# Designing an antibody Fv against a Bacillaceae DUF2922 protein

Target, DUF2922 domain-containing protein from Bacillaceae (possibly one domain of it): MPYHIKVYVIGREQPIYESIRDDGDVNKAAKSIDGALTENKIVSFGVMKEDEVLVRSENVTHVEITETSKS

Starting binder, an antibody Fv: VH: QVQLVQSGAEVKKPGASVKLSCKASGYTFDDYFIHWVRQAPGQSLEWLGWINPYKGSTQYSQKFQDRVTITRDTSARTSYMELSSLRSGDTAVYFCARLPSYSHNGALGYWGKGTLVTVSS VL: DIQMTQSPDSLAVSLGERATINCKSSQSIFNEVAGVDVLAWYQQKPGQPPKVLIYWVSYRASGVPDRFSASGSGTDFTLTISSLQAADVAVYYCHQSEDDPWTFGQGTKVEIK

## The site and the starting point

The surface considered here combined three kinds of target structure. Its helices offered Lys28, Ala29, Ser32, Ile33, Ala36, Thr38 and Glu39. Its strands offered Tyr3, Ser19, Arg21, Ile42 to Val47, Glu52, Leu54 and Arg56, and its loops Gly24, Asp25, Asn40 and Lys41. It was therefore a mixed surface, with greasy patches beside charges of both signs.

Binder residues are marked VH or VL and numbered sequentially along each chain; unmarked residues belong to the target. Structures and outcomes alike were computed, not measured: the effect of each mutation was inferred from how favorably a structure prediction model judged the interface. The starting design had no reliably predicted placement on the target. Each mutant was compared with the incumbent, meaning the best design so far.

## VL Val33Trp

Probably, VL Val33Trp left the binder binding the target less tightly, so the starting design stayed the incumbent. The mutation put a large aromatic ring in place of a small aliphatic side chain in CDR-L1. Neither version was placed reliably, so the contacts could not explain the decline.

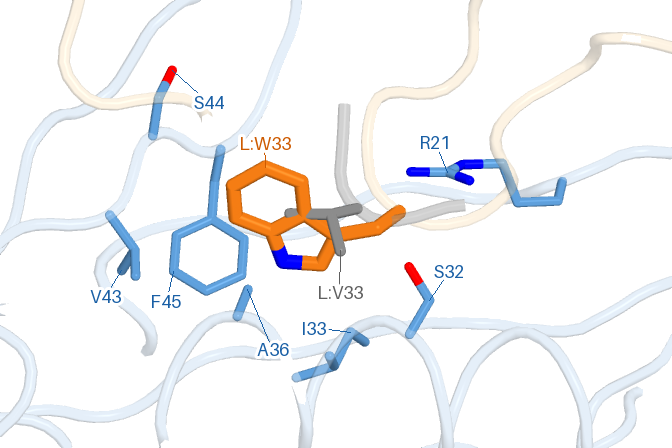
VL Val33Trp, with the old side chain in gray, the new one in orange and target residues, including Ser32, Ile33, Ala36 and Phe45, in blue. Only one of the repeated predictions is pictured each time, with dashes for its possible hydrogen bonds; a bond that most other predictions lack is treated as absent in the text.

## VL Glu32Lys with VL Tyr59Leu

Together, VL Glu32Lys in CDR-L1 and VL Tyr59Leu in CDR-L2 were expected to lower affinity for the target, and neither was kept. The first reversed a charge, and the second replaced an aromatic ring with an aliphatic chain. With no dependable placement before or after, the model gave no contact-based reason, and the two effects could not be separated.

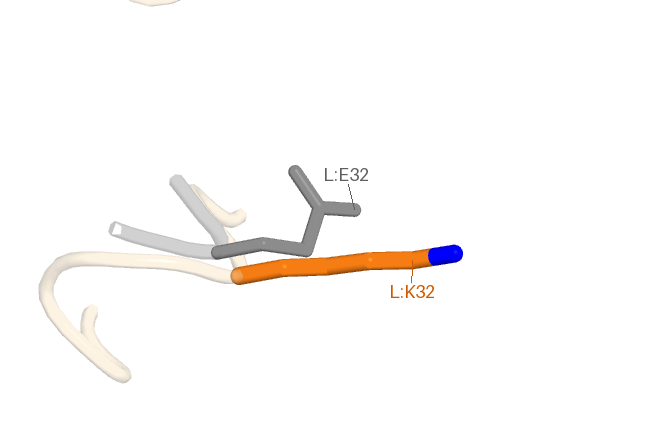
VL Glu32Lys, with the old binder laid onto the new pose and no target residue close enough to be drawn.

## VH Tyr54Phe with VL Glu32Gln

Two changes were made to the binder: VH Tyr54Phe in CDR-H2 and VL Glu32Gln in CDR-L1. The predicted outcome for binding was essentially no change, and the incumbent stayed. In the mutant, VH Phe54 lay against Lys41. VL Gln32 rested on Lys28 and Ala29, its side chain hydrogen-bonded to Tyr3 and its backbone to Arg21. The incumbent still lacked a trustworthy placement, so these contacts could not be counted as gains.

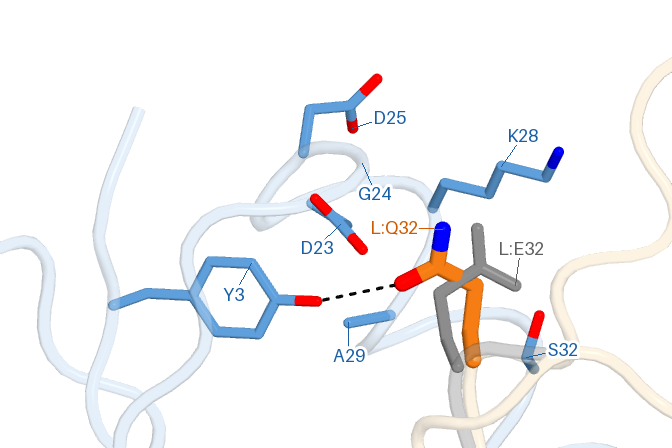
VL Glu32Gln, with target residues including Tyr3, Lys28 and Ala29.

## VL Ala34Val

Following VL Ala34Val, this binder was predicted to bind the target far more strongly, and the mutant became the incumbent. The mutation added a little aliphatic bulk in CDR-L1. No reliable contact had been seen for VL Ala34; VL Val34 made only slight contact with Ser44, Phe45 and Gly46. The extra greasy surface may have helped, but such light contact did not account for so large a gain.

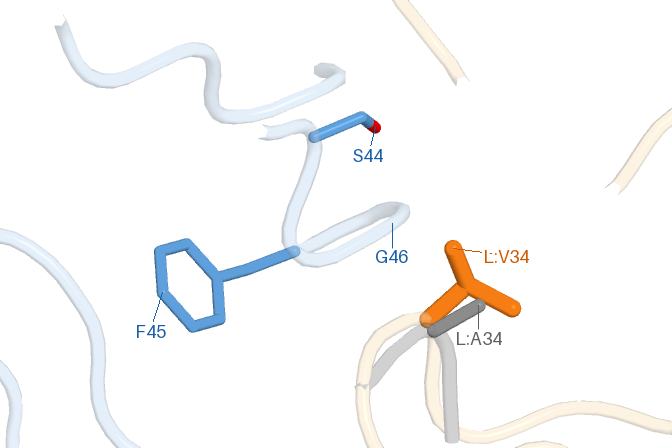
VL Ala34Val, with Ser44, Phe45 and Gly46 of the target.

## VH Tyr102His with VL Glu32Tyr

In this model, VH Tyr102His in CDR-H3 and VL Glu32Tyr in CDR-L1 together appeared to leave the binder better at binding the target, and both were carried forward. VH Tyr102 had packed against Ile42 and Leu54, while VH His102 only grazed Leu54. VL Glu32 had formed a salt bridge with Lys28. VL Tyr32 gave that up but still covered Lys28 and Ala29, and its backbone kept a hydrogen bond to Arg21. Elsewhere, VL Trp56 gained contact with Val47, and VL Glu98 lost a salt bridge with Lys28. The aromatic ring at VL 32 may have suited this patch, but the pair was not separated.

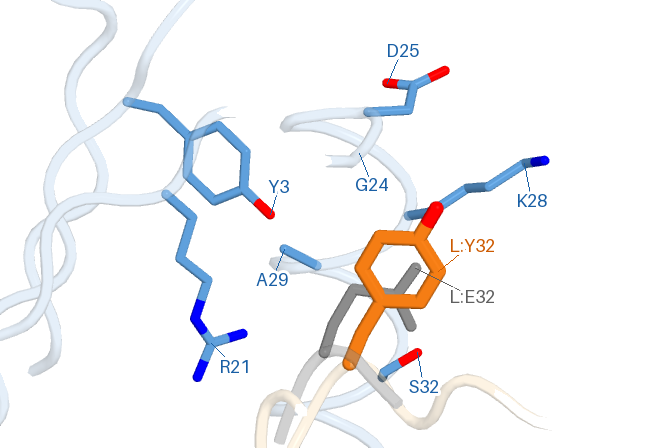
VL Glu32Tyr, with target residues including Tyr3, Arg21, Lys28 and Ala29.

## VH Asn52Leu

The VH Asn52Leu mutant was likely to bind the target far less avidly than the incumbent, which stayed in place. In CDR-H2, the VH Asn52 side chain had hydrogen-bonded to both the backbone and the side chain of Glu39. VH Leu52 made no steady contact. Nearby, VH Phe33 lost its packing on Asn40, VH Lys55 its packing on Glu39, and VH Ser57 its hydrogen bond to Glu39. The likely reason is that leucine's side chain cannot hydrogen-bond.

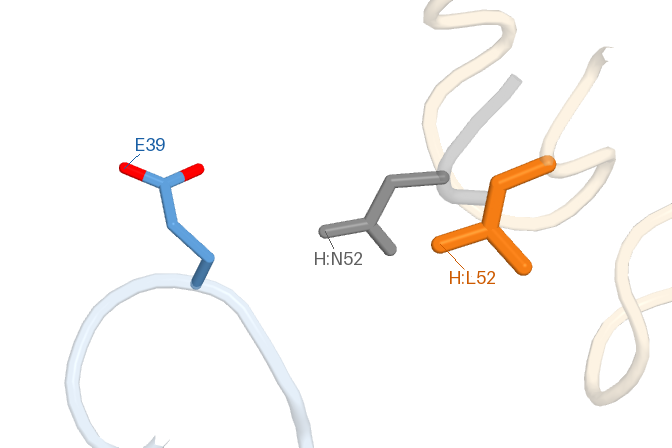
VH Asn52Leu, with Glu39 of the target.

## VL Gly35Asn

Probably, VL Gly35Asn left the binder binding the target more tightly, and the mutant became the incumbent. VL Gly35, in CDR-L1, had only brushed Arg21; VL Asn35 packed against it. Contact between VL Trp56 and Val47 was lost. Asparagine plausibly helped by supplying a side chain where glycine has none.

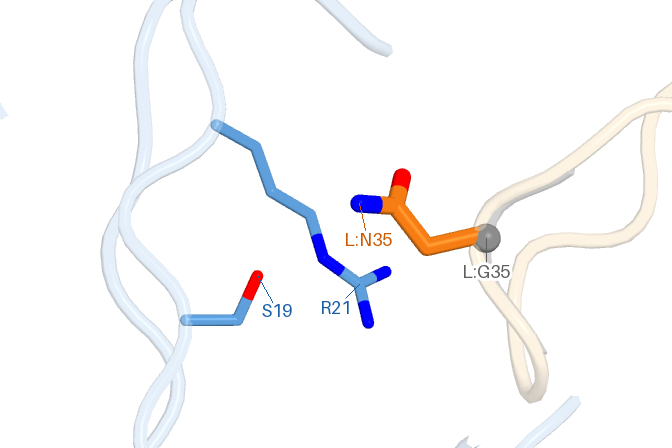
VL Gly35Asn, with Ser19 and Arg21 of the target.

## VL Tyr32Lys with VL Trp56Ala

Together, VL Tyr32Lys in CDR-L1 and VL Trp56Ala in CDR-L2 were expected to lower affinity for the target by a large margin, and neither was kept. VL Tyr32 had packed on Tyr3, Gly24, Lys28 and Ala29, with its side chain hydrogen-bonded to the backbone of Asp25 and its own backbone to Arg21. VL Trp56 had covered Gly46 and Glu52. Neither replacement was placed reliably. Losing two aromatic rings at once may explain the drop, but the share due to each was unknown.

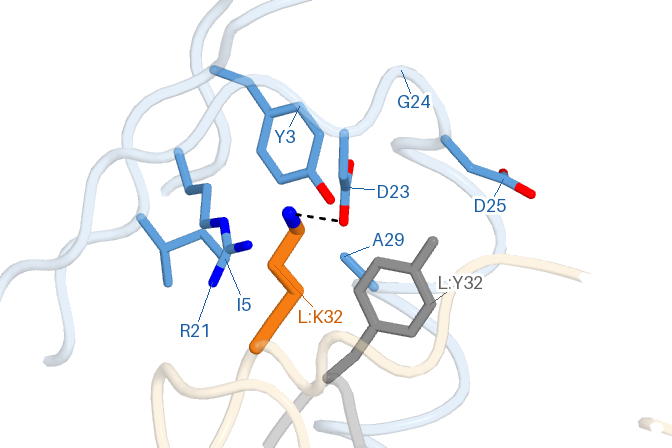
VL Tyr32Lys, with target residues including Tyr3, Arg21, Asp25 and Ala29.

## VH Phe33Arg with VL Trp102Ala

Two changes were made to the binder: VH Phe33Arg in CDR-H1 and VL Trp102Ala in CDR-L3. The predicted outcome was about level, and the incumbent stayed. VH Phe33 had packed on Glu39 and Asn40; VH Arg33 hydrogen-bonded to Asn40 instead. VL position 102 made no steady contact in either version. VL Val34 gained contact with Ser44, while VH Asn52 and VH Ser57 each lost a hydrogen bond to Glu39. These exchanges may have roughly balanced.

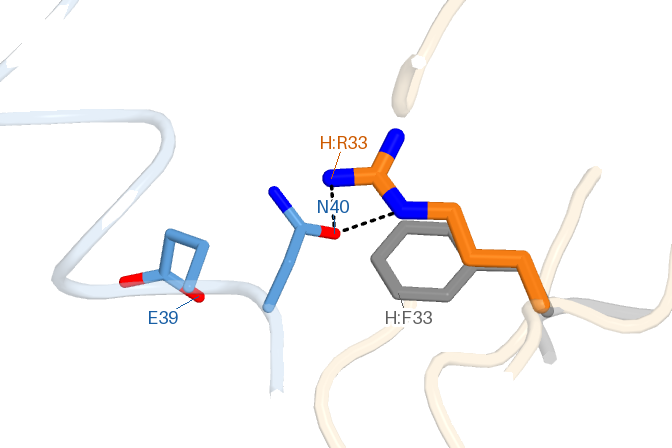
VH Phe33Arg, with Glu39 and Asn40 of the target.

## VH Ser57Glu with VH Ser103Leu

Following VH Ser57Glu in CDR-H2 and VH Ser103Leu in CDR-H3, this binder was predicted to bind the target more weakly, and the incumbent stayed. VH Ser57 had hydrogen-bonded to Glu39, whereas VH Glu57 brought a second negative charge close to it. VH Leu103 packed on Ser44, which VH Ser103 had only grazed, and VL Trp56 gained contact with Val47. Meanwhile, VH Phe33, Asn52 and Lys55 all lost contacts with Glu39. Charge repulsion there is a plausible reason, though the mutations were not tested apart.

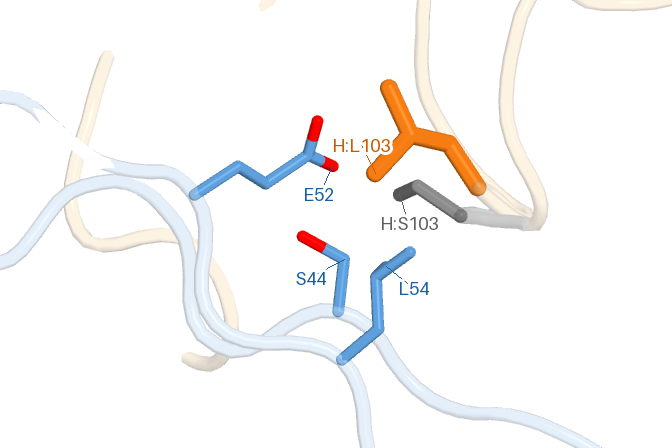
VH Ser103Leu, with Ser44, Glu52 and Leu54 of the target.

## VL Val57Thr

In this model, VL Val57Thr appeared to leave the binder about as good at binding the target as before, and the incumbent stayed. This CDR-L2 residue made no steady contact with the target as valine or as threonine, which fits the flat result.

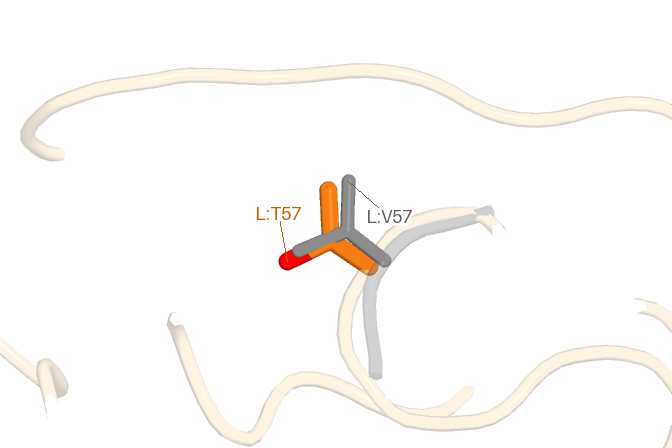
VL Val57Thr, with no target residue close enough to be drawn.

## VL Val33Trp in the improved background

The VL Val33Trp mutant, now built on the newer incumbent, was likely to bind the target less avidly than that incumbent, which stayed. VL Val33 had packed on Ser32, Ile33, Ala36 and Phe45. VL Trp33 lost Ile33 but reached Val43, and it hydrogen-bonded through its side chain to the backbone of Ser44 and through its backbone to Arg21 and Ser32. VL Tyr55 and VL Trp56 gained contacts with Met48 and Val47. Against this, VH Asp31 lost Ile42 and its salt bridge with Arg56, and VL Val34 lost Gly46. The bulkier ring may have disturbed these neighbors.

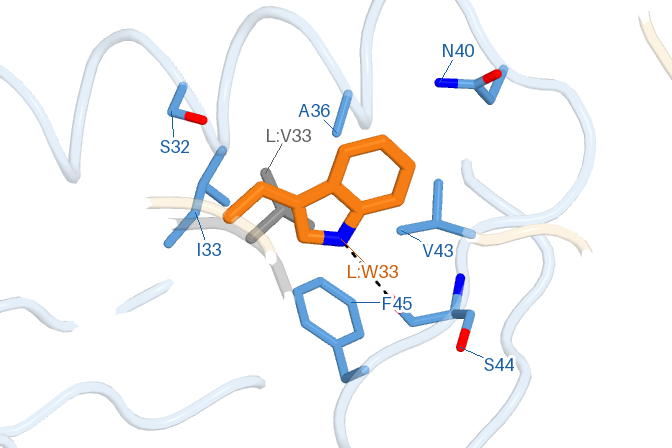
VL Val33Trp on the newer background, with target residues including Ser32, Ile33, Ala36, Val43 and Phe45.

## VL Tyr32Glu with VL Asn35Gly

Probably, VL Tyr32Glu and VL Asn35Gly, both in CDR-L1, left the binder binding the target far less tightly, and neither was kept. VL Glu32 regained a salt bridge with Lys28 and hydrogen-bonded to Ser32, but lost the contacts of VL Tyr32 with Tyr3, Gly24 and Asp25. VL Gly35 only brushed Arg21, where VL Asn35 had packed. VH Asp31 again lost Ile42 and Arg56, and VL Val34 lost Gly46. Lost side-chain surface may be the reason, but the drop could not be divided between the two mutations.

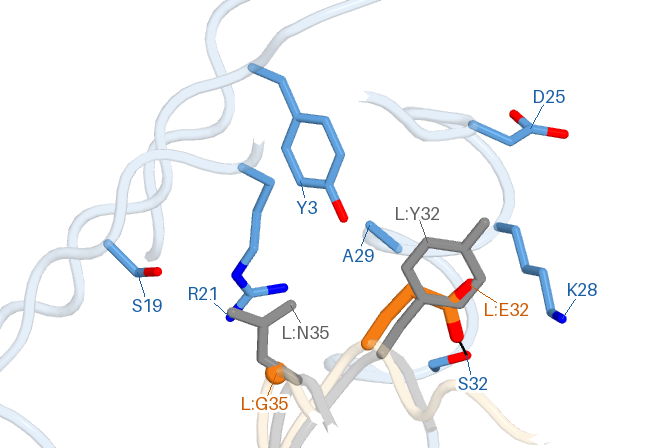
VL Tyr32Glu and VL Asn35Gly, with target residues including Tyr3, Arg21, Asp25, Lys28 and Ala29.

## VH Asp31Asn with VH Lys55Asn

Together, VH Asp31Asn in CDR-H1 and VH Lys55Asn in CDR-H2 were expected to lower affinity for the target, and the incumbent stayed. VH Asp31 had formed salt bridges with Lys41 and Arg56 and packed on Ile42; VH Asn31 only grazed Lys41. VH Lys55 had paired with Glu39 and hydrogen-bonded to the backbone of Thr38; VH Asn55 had no steady contact. VH Phe33, Asn52 and Ser57 also lost contacts with Glu39. Neutral asparagine cannot form salt bridges, a likely reason, though the split between the two sites was unknown.

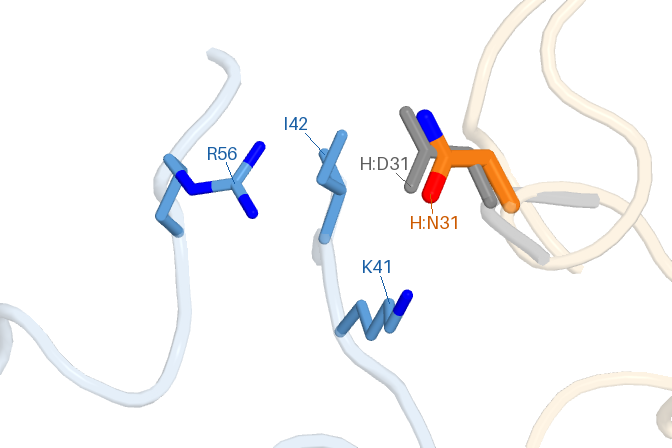
VH Asp31Asn, with Lys41, Ile42 and Arg56 of the target.

## VH Ala107Gly

One change was made to the binder: VH Ala107Gly in CDR-H3. The predicted outcome for binding was practically no change, and the incumbent stayed. Neither alanine nor glycine made steady contact with the target here, in keeping with that result.

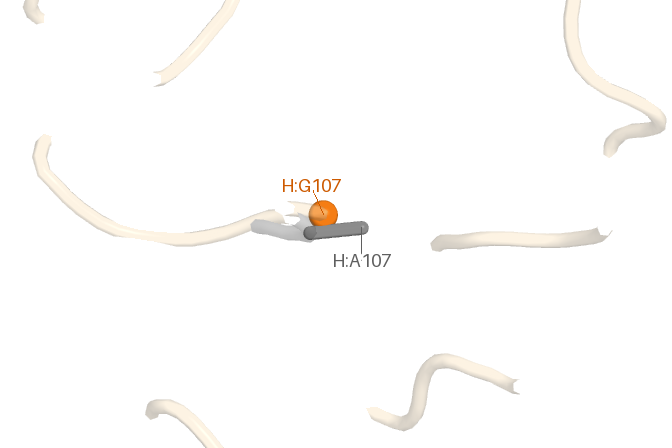
VH Ala107Gly, with no target residue close enough to be drawn.

## VL Tyr59Phe

Following VL Tyr59Phe, this binder was predicted to bind the target about as strongly as before, and the incumbent stayed. In CDR-L2, both tyrosine and phenylalanine packed on Val47. The shared aromatic ring probably mattered more than the hydroxyl group.

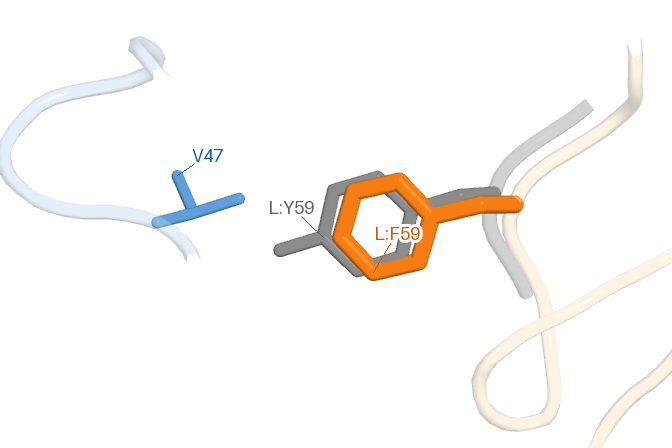
VL Tyr59Phe, with Val47 of the target.

## The overall best design

The best design carried VH Tyr102His, VL Glu32Tyr, VL Ala34Val and VL Gly35Asn. It was predicted to bind far better than the starting design, with a confidently modelled interface.

Best binder: VH: QVQLVQSGAEVKKPGASVKLSCKASGYTFDDYFIHWVRQAPGQSLEWLGWINPYKGSTQYSQKFQDRVTITRDTSARTSYMELSSLRSGDTAVYFCARLPSHSHNGALGYWGKGTLVTVSS VL: DIQMTQSPDSLAVSLGERATINCKSSQSIFNYVVNVDVLAWYQQKPGQPPKVLIYWVSYRASGVPDRFSASGSGTDFTLTISSLQAADVAVYYCHQSEDDPWTFGQGTKVEIK

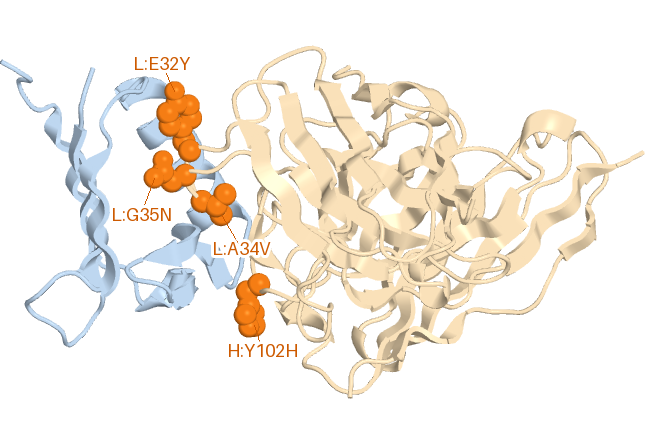
The whole final complex, with the target in pale blue, the binder in pale orange and the side chains that differ from the start as orange spheres.

## What this target wants from a binder

Around Glu39, the predictions favored a polar and positive VH surface. VH Asn52 was the clearest requirement, since leucine alone there cost a great deal. VH Lys55 and VH Ser57 also served Glu39, and a negative charge at VH 57 is best avoided, although each was changed only alongside another residue. VH Asp31 suited the positive Lys41 and Arg56, with the same caution. VH 33 appeared to tolerate phenylalanine or arginine.

In CDR-L1, the predictions favored compact valines at VL 33 and VL 34, near Phe45 and Gly46. Tryptophan at VL 33 was unfavorable in both backgrounds, even when it made more hydrogen bonds. Asparagine at VL 35 was favored over glycine, beside Arg21. Tyrosine looked best at VL 32, against Tyr3, Lys28 and Ala29, while lysine did poorly in both pairs that included it; no mutant tested VL 32 alone.

In CDR-L2, an aromatic ring at VL 59 suited Val47, with or without its hydroxyl. VL Trp56 covered Gly46 and Glu52 and is probably worth keeping, though it was removed only together with VL Tyr32. The benefit of histidine at VH 102 remained unproven on its own. VL 57 and VH 107, which made no steady contact, tolerated the small changes tried and offered little to gain.